Edits to a minibinder against endonuclease III

The target was bacterial endonuclease III, a DNA repair enzyme that removes oxidised pyrimidines. Its site was a patch of helices and loops, faced by the second helix of a 94-residue minibinder.

Target sequence: MADKINIDKIIKGLIKANQPRREFVQLMEEFKNPYLVLIACILSLRTNDLTTYPATLRMLEIGREPKDFAYCDLEKLTKAIYPVGFYQNKARQIIELSKIIVEKLDNKVPDTIEDLIKFNGVGRKTANLVLAKGFNIPAICVDVHVHRICNRLGYVKTKNPEETEFALREKLPKKYWLDINTLLVTHGQNVCKPINPKCDECPIKDYCSRLI

Starting binder: NLLKKIAKKTAKLLDDIAKKLEDFMKAAQDVKDYKKALKKKIKKGMSKAEVKAGKKEHDDRYYNMEKAGMKLLDAIDKLQWHLMAVIYDFAAAQ

The two are predicted to dock like this:
Amino acid sequence: MADKINIDKIIKGLIKANQPRREFVQLMEEFKNPYLVLIACILSLRTNDLTTYPATLRMLEIGREPKDFAYCDLEKLTKAIYPVGFYQNKARQIIELSKIIVEKLDNKVPDTIEDLIKFNGVGRKTANLVLAKGFNIPAICVDVHVHRICNRLGYVKTKNPEETEFALREKLPKKYWLDINTLLVTHGQNVCKPINPKCDECPIKDYCSRLI
Amino acid sequence: NLLKKIAKKTAKLLDDIAKKLEDFMKAAQDVKDYKKALKKKIKKGMSKAEVKAGKKEHDDRYYNMEKAGMKLLDAIDKLQWHLMAVIYDFAAAQ
């Protein structure tokens, strides 16, 4: 195995490949709004993109600001997001955190990991995504795609996504932090799949240790 | 030894999953039983206010089932990550 992985060529190769983004991935890139990223990310948890994307669009018909959800009728929100996984829980989660933002946080979504994870049901993955996609603050959101691919490449040697986040914080050049999640999620959805990865077609195969 | 430690942790994780599965199944049965009872009461005549209150109670029970399901999925995730780590360690030893 190579002792050093050429991360610069990997990132350039993924950008050049310009693989198609799924609709939900593209929507998250377009929000530029930390609140919308937060509530859309909550919908996506344990739910596939084909279900999450239409549900997010229906939720956005209700509103786009914390005040629109803080006092929203629970049944209305529940119907809008059905059938995302755990939709009864997620509807209550969104209303609860929106009340906190309106009533205690001066309508401002927190901009630190430490404060974001104080919301019930918000972990480091969601918090990092809000920082990166919502605030454009350098942060690394590590989901199963990022974790799987970074280990398959040999770029990290880690046992879970949280370890991968901290390993990447130590060795990934900061200039790539904002881009890494979308690039690897897209790559994982098109090429480096969990089962039967398309290594023959992989645009970065020359830089990959293939630790599958 | 290492295999004995792996087996002990795996068994503990499986016990946790079994407990969470029982809790989830009990909550799921509760939702099912309540929905059936509510449908019978509605058929026998209920006011609009009583129907709305009954639907809210159904949704509260569904929410409790969801919480149990999330705890079950968390327990399953712990087993998955444990097994992935074991497999990774064996591959790295080569």
């Amino acid at each position: 195995m190579a002792d050093k992985i050429n991360i610069d060529k990997i990132i350039k190769g993924l950008i050049k490949a310009n693989q198609p983004r799924r609709e939900f991935v593209q929507l998250m890139e377009e929000f530029k709004n930390p609140y919308l990223v937060l509530i859309a990310c909550i919908l996506s948890l344990r739910t596939n993109d084909l279900t999450t994307y239409p549900a997010t669009l229906r939720m956005l018909e209700i509103g786009r600001e914390p005040k629109d959800f803080a006092y929203c009728d629970l049944e209305k929100l529940t119907k809008a997001i059905y059938p995302v996984g755990f939709y009864q829980n997620k509807a209550r989660q969104i209303i609860e955190l929106s009340k906190i933002i309106v009533e205690k946080l001066d309508n401002k979504v927190p901009d630190t990991i430490e404060d974001l994870i104080k919301f019930n049901g918000v972990g480091r993955k969601t918090a990092n995504l809000v920082l990166a996609k919502g605030f454009n603050i350098p942060a690394i959101c590590v989901d199963v795609h990022v974790h799987r691919i970074c280990n398959r490449l040999g770029y990290v040697k880690t046992k879970n996504p949280e370890e991968t986040e901290f390993a990447l914080r130590e060795k990934l050049p900061k200039k790539y932090w904002l881009d890494i999640n979308t690039l690897l999620v897209t790559h994982g959805q098109n090429v480096c799949k969990p089962i039967n990865p398309k290594c023959d077609e992989c645009p970065i195969k020359d830089y990959c240790s293939r630790l599958i | 030894n290492l295999l004995k430690k792996i087996a002990k942790k795996t068994a503990k994780l499986l016990d946790d999953i079994a407990k969470k599965l029982e809790d989830f199944m009990k909550a799921a049965q509760d939702v099912k039983d309540y929905k059936k009872a509510l449908k019978k009461k509605i058929k026998k005549g209920m006011s609009k206010a009583e129907v709305k209150a009954g639907k809210k109670e159904h949704d509260d029970r569904y929410y409790n089932m969801e919480k149990a399901g999330m705890k079950l999925l968390d327990a399953i995730d712990k087993l998955q990550w444990h097994l992935m780590a074991v497999i990774y360690d064996f591959a790295a030893a080569q």

One stretch of that helix lay against the target's Arg46, Phe86 to Asn89, and Arg92, while a later stretch reached its His147 and the region from Lys157 to Pro161. All structures and binding outcomes here were computed, and none was measured in an experiment. Edited residues always belong to the binder.

1. The first mutant combined Tyr62 to Glu, Asp74 to Glu and Ala92 to Ile. According to the prediction, it bound far worse than the starting design, with no reliable pose. Tyr62 had rested on the target's Tyr87 and Gln88, Asp74 had formed a salt bridge with its Arg46, and Ala92 had only grazed its Lys157. Losing the ring or lengthening the acid could have hurt, but the effects could not be separated.

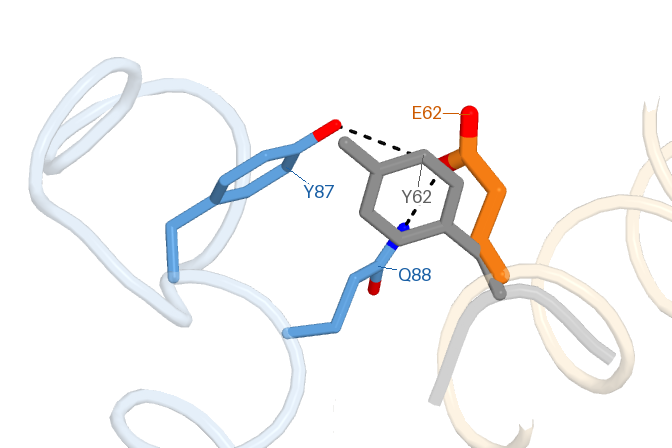
Tyr62 to Glu beside the target's Tyr87 and Gln88, with the old side chain gray, the new one orange and target residues blue. In every panel, a dashed line is a polar contact in that particular model; the text goes by what most predictions agree on, which may be fewer bonds.

2. With Asp59 to Asn, the predicted hold on the target loosened relative to the start. Both side chains hydrogen-bonded to and packed against the target's Gln88, so the contacts did not explain the drop. The lost negative charge may have mattered, with the target's Arg92 nearby.

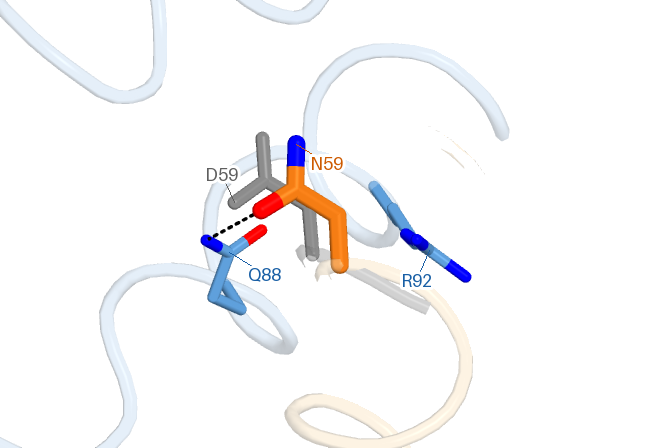
Asp59 to Asn, with the target's Gln88 and Arg92.

3. Tyr63 to Glu appeared to impair predicted binding severely, leaving no trustworthy complex. The tyrosine had lain across the target's Gln88, Asn89 and Arg92. An acid might seem a natural partner for arginine, but the broad surface of the ring was probably what this position needed.

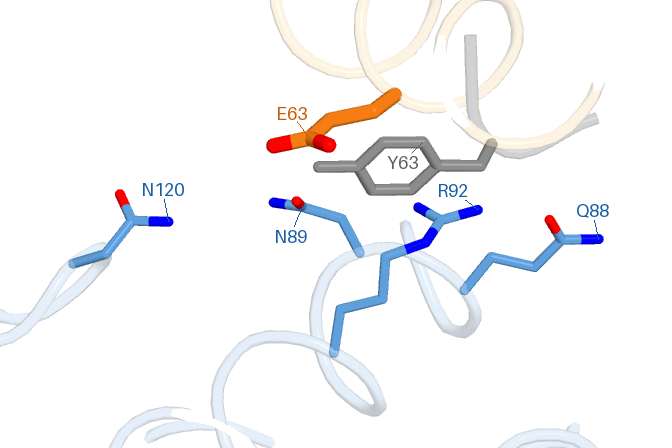
Tyr63 to Glu, with the target's Gln88, Asn89, Arg92 and Asn120.

4. The Trp81 to Tyr mutant was predicted to bind better than the start and became the best design so far. The smaller ring kept the target's His147, Asn160 and Pro161 but left Lys159. Elsewhere, binder Met84 reached the target's Arg148, binder Tyr88 moved from Lys157 to Asn151, and binder Asp89 lost its salt bridge to Lys159. Binder Asp59 traded its hydrogen bond to Gln88 for one with Arg92 involving the backbone. These scattered shifts suggested that tyrosine let the helix settle differently.

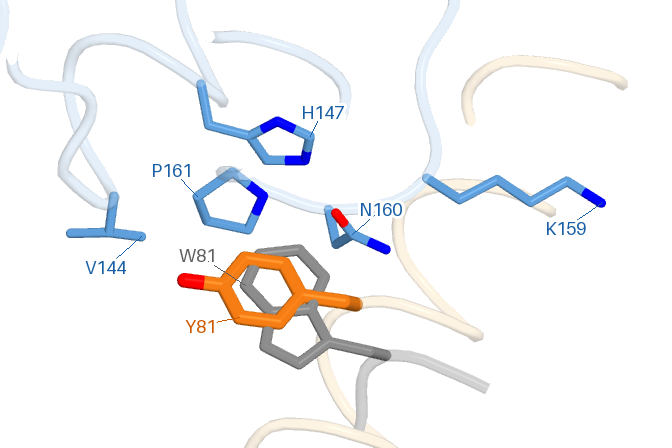
Trp81 to Tyr, with the target's His147, Lys159, Asn160 and Pro161.

5. With Leu73 to Ile, the computed grip was weaker than in the best design so far. Either residue packed against the target's Arg46 and Phe86, so the partners offered no explanation. Isoleucine branches closer to the backbone and may have fitted this spot less snugly.

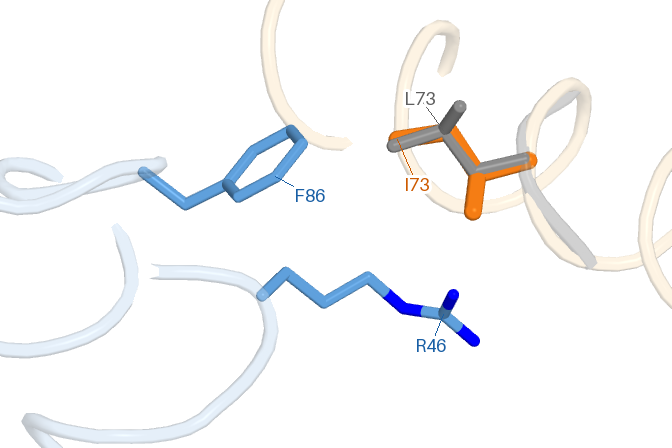
Leu73 to Ile, with the target's Arg46 and Phe86.

6. Tyr62 to Thr, Glu66 to Asp and Leu73 to Arg together appeared to damage predicted binding badly, and no dependable pose emerged. Glu66 had hydrogen-bonded to the target's backbone at Tyr87, Gln88 and Asn89, which a shorter acid might struggle to reach. The other edits removed the ring beside the target's Tyr87 and put a positive charge near its Arg46. Any of them could have contributed.

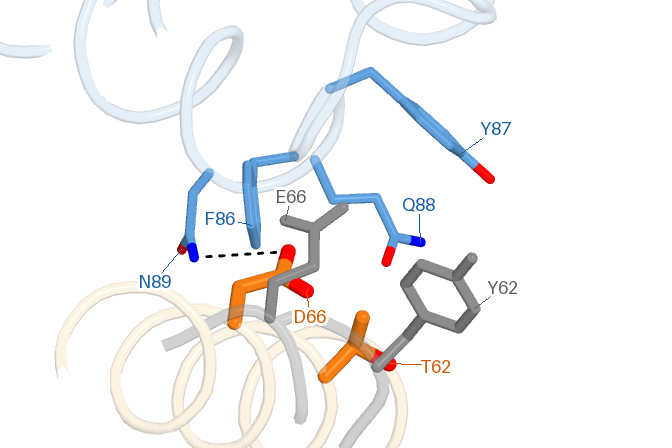
Glu66 to Asp and Tyr62 to Thr, with the target's Phe86 to Asn89.

7. According to the prediction, the Met84 to Thr mutant bound worse than the best design so far. Methionine had leaned on the target's Arg148, whereas threonine made no lasting contact, probably because it was too short. Binder Ala91 also came away from the target's Leu211.

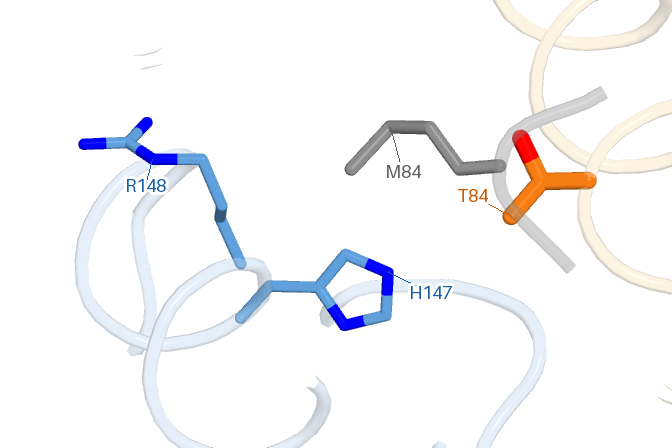
Met84 to Thr, with the target's His147 and Arg148.

8. With Asp74 to Asn, Gln80 to Arg and Met84 to Leu, the modelled hold slackened. The salt bridge from position 74 to the target's Arg46 became a neutral hydrogen bond, and Leu84 did not keep methionine's contact with Arg148. Arg80, like the glutamine, hardly met the target's Val144. Both losses were plausible causes, though neither was isolated here.

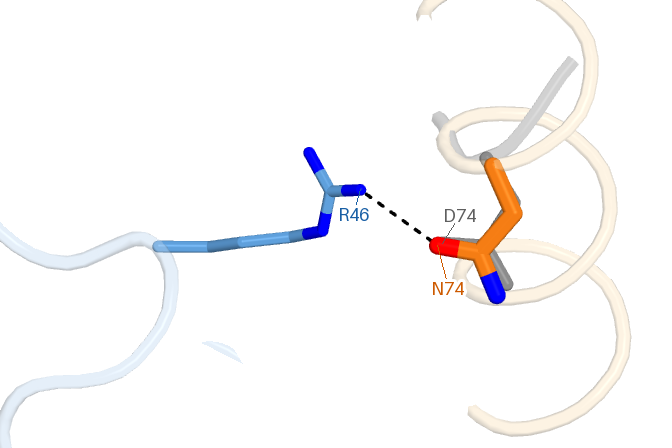
Asp74 to Asn, with the target's Arg46.

9. Glu66 to Lys appeared to cripple predicted binding, and the binder could not be placed with confidence. Glutamate had packed against the target's Phe86 and Gln88 while hydrogen-bonding to the backbone of Tyr87 to Asn89. A carboxylate can accept hydrogen bonds from backbone amides and a lysine amine cannot, so this lone edit probably removed an anchor.

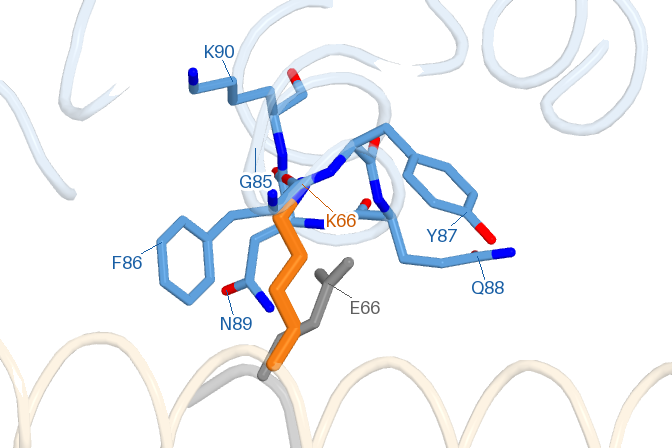
Glu66 to Lys laid onto the earlier design's pose, with the target's Gly85 to Lys90.

10. The mutant carrying Asp59 to His and Tyr81 to Ile was computed to bind far worse than the best design so far, and its pose was uncertain. It gave up both the acid beside the target's Gln88 and Arg92 and the ring against its His147, Asn160 and Pro161. Mutant 2 had suggested that replacing Asp59 was costly, but isoleucine's share remained unknown.

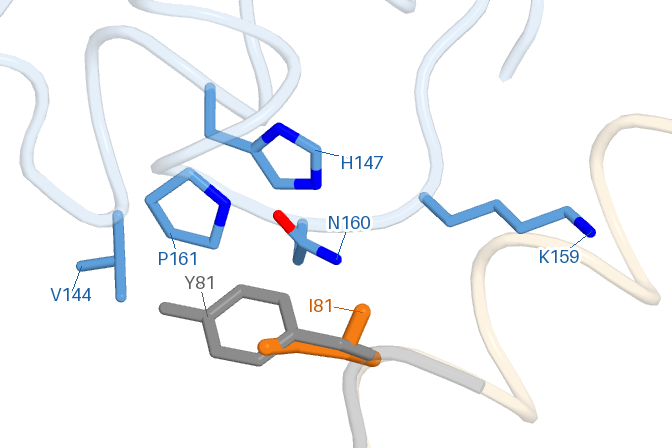
Tyr81 to Ile, with the target's Val144, His147, Asn160 and Pro161.

11. With Asp59 to Trp and Glu66 to Asp, the predicted hold weakened sharply and no convincing complex formed. A bulky ring replaced the small acid beside the target's Gln88, and the acid facing its backbone was shortened. Asp66 had now featured in two poor mutants, which hinted that reach mattered as well as charge, although it was never tried alone.

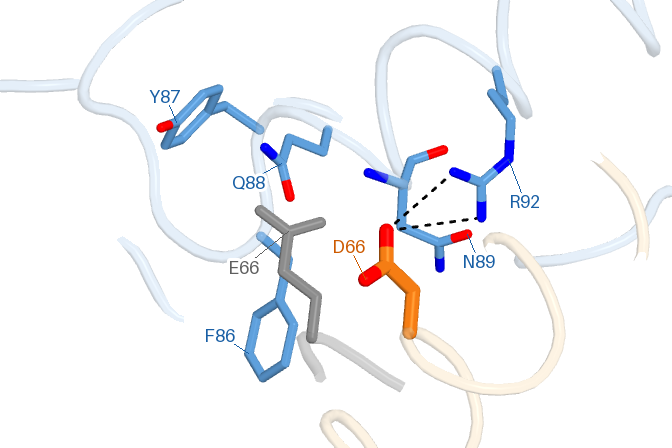
Glu66 to Asp, with the target's Phe86 to Asn89 and Arg92.

12. Leu73 to Tyr with Gln80 to Met appeared to improve predicted binding, and the pair joined Tyr81 in the best design so far. Tyr73 kept the target's Arg46 and Phe86, where a ring could offer cation-pi and aromatic packing, while Met80 still only brushed Val144. Binder Met70 gained contact with Arg46 and binder Tyr81 with Val144. Meanwhile binder Asp59 lost Gln88 and Arg92, and binder Tyr63 lost Gln88. The tyrosine was a tempting explanation, but the credit belonged to the pair.

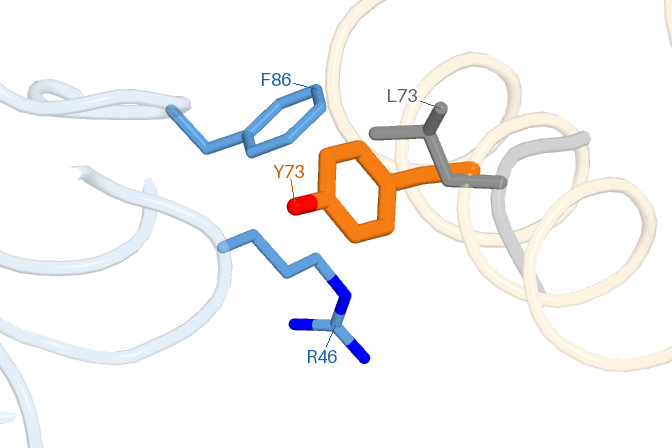
Leu73 to Tyr, with the target's Arg46 and Phe86.

13. According to the prediction, the mutant with Tyr62 to Phe, Met70 to Gln and Tyr81 to Arg bound far worse than the best design so far, without a credible pose. Phe62 merely dropped a hydroxyl from a ring that had touched the target's Gln88. The likelier problems were polar Gln70, where methionine had covered the target's Arg46, Phe86 and Asn89, and charged Arg81, where a ring had met its Val144, His147 and Pro161.

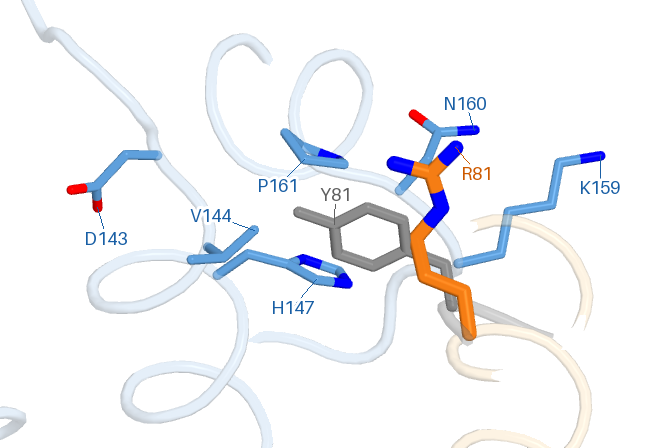
Tyr81 to Arg, with the target's Asp143, Val144, His147 and Pro161.

14. With Tyr62 to Arg, the predicted hold was essentially unchanged, and the edit was not kept. Arginine preserved the packing against the target's Gln88 and added a hydrogen bond to its Tyr87. A ring was evidently dispensable here, perhaps because a long side chain could cover similar ground.

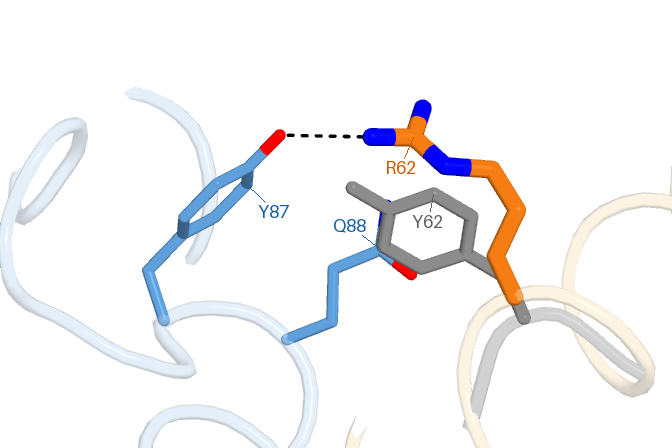
Tyr62 to Arg, with the target's Tyr87 and Gln88.

15. Glu66 to Met, Met70 to Leu and Ala91 to Gly appeared to reduce predicted binding drastically, with no secure placement of the binder. Methionine could not reproduce glutamate's hydrogen bonds to the target backbone, making it the leading suspect given mutant 9. However, Leu70 also reshaped the packing against the target's Phe86, and Gly91 removed the methyl group that had touched its Leu211.

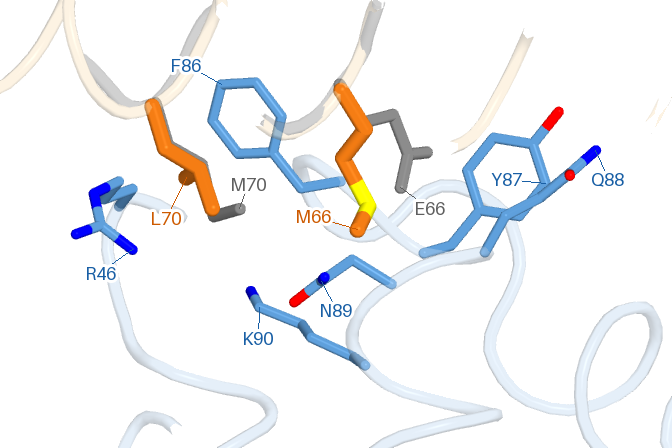
Glu66 to Met and Met70 to Leu laid onto the earlier design's pose, with the target's Arg46 and Phe86 to Lys90.

16. The mutant with Tyr73 to Thr and Tyr81 to Asp was predicted to bind far worse than the best design so far, and its position on the target was unresolved. Small polar groups replaced the ring on the target's Arg46 and Phe86 and the ring on its Val144, His147 and Pro161. Lost packing was the probable cause, in unknown proportions.

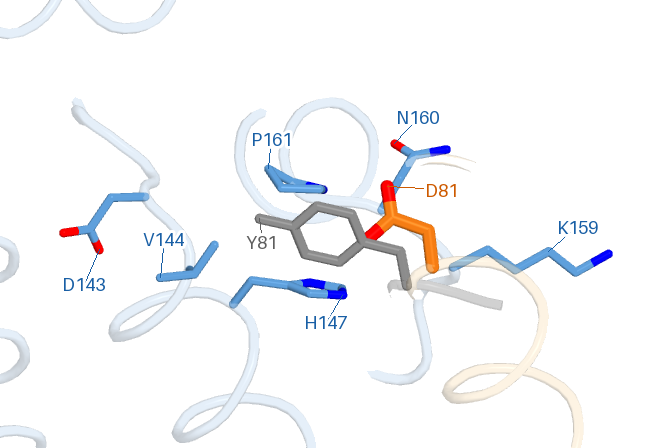
Tyr81 to Asp, with the target's Asp143, Val144, His147 and Pro161.

17. With Met25 to Ile, Met70 to Ile and Tyr88 to Ile, the computed hold tightened, and all three edits were kept. Position 25, in the first helix, had no steady target contact before or after. Ile70 retained the target's Arg46, Phe86 and Asn89, while Ile88 kept Asn151 and added hydrophobic contact with Leu211. Binder Asp59 regained Arg92, Tyr63 regained Gln88, and Glu66 packed against Asn89, though binder Met84 and Ala85 left Arg148 and Lys159 respectively. Better nonpolar fit may have helped, but no single edit could claim the gain.

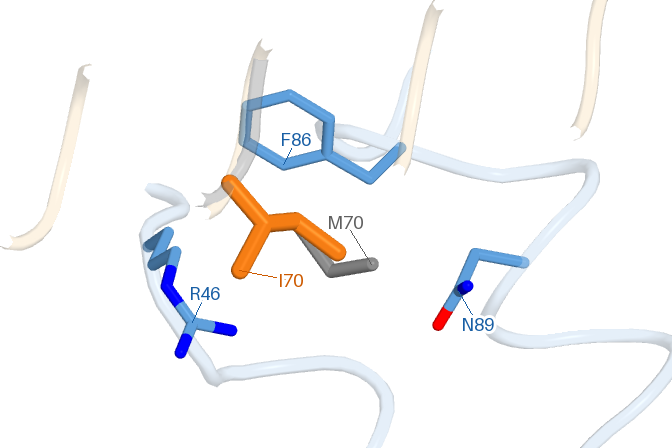
Met70 to Ile, with the target's Arg46, Phe86 and Asn89.

That last mutant was the best overall, with a confidently modelled interface and far better predicted binding than the start. It carried Ile25, Ile70, Tyr73, Met80, Tyr81 and Ile88.

Final binder: NLLKKIAKKTAKLLDDIAKKLEDFIKAAQDVKDYKKALKKKIKKGMSKAEVKAGKKEHDDRYYNMEKAGIKLYDAIDKLMYHLMAVIIDFAAAQ

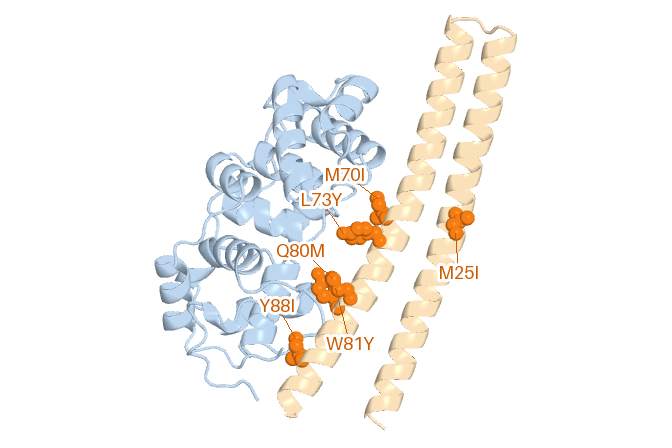
The final complex, with the target pale blue, the binder pale orange and side chains that differ from the start as orange spheres.

Against this target, the predictions favored a helix with Glu66 hydrogen-bonded to the target's backbone at Tyr87 to Asn89, and Tyr63 lying across its Gln88, Asn89 and Arg92. They favored keeping the binder's acids by the target's basic residues: Asp59 and Asp60 at Arg92, Asp74 at Arg46 and, in the final model, Asp89 at Lys157. Of these acids, only Asp59 was tested alone.

The favored packing came from tyrosine rather than tryptophan at binder position 81, against the target's Val144, His147 and Pro161. With support only from combined edits, it also came from Ile70 and Tyr73 over the target's Arg46 and Phe86, Met80 by its Val144, and Ile88 near its Leu211. Binder position 62 accepted either tyrosine or arginine.

The predictions argued most clearly against Lys66 and Glu63 in the binder, and also against Asn59, Ile73 and Thr84. Every mutant that replaced Glu66 or removed the aromatic ring at position 81 fared far worse, so the predictions favored preserving both.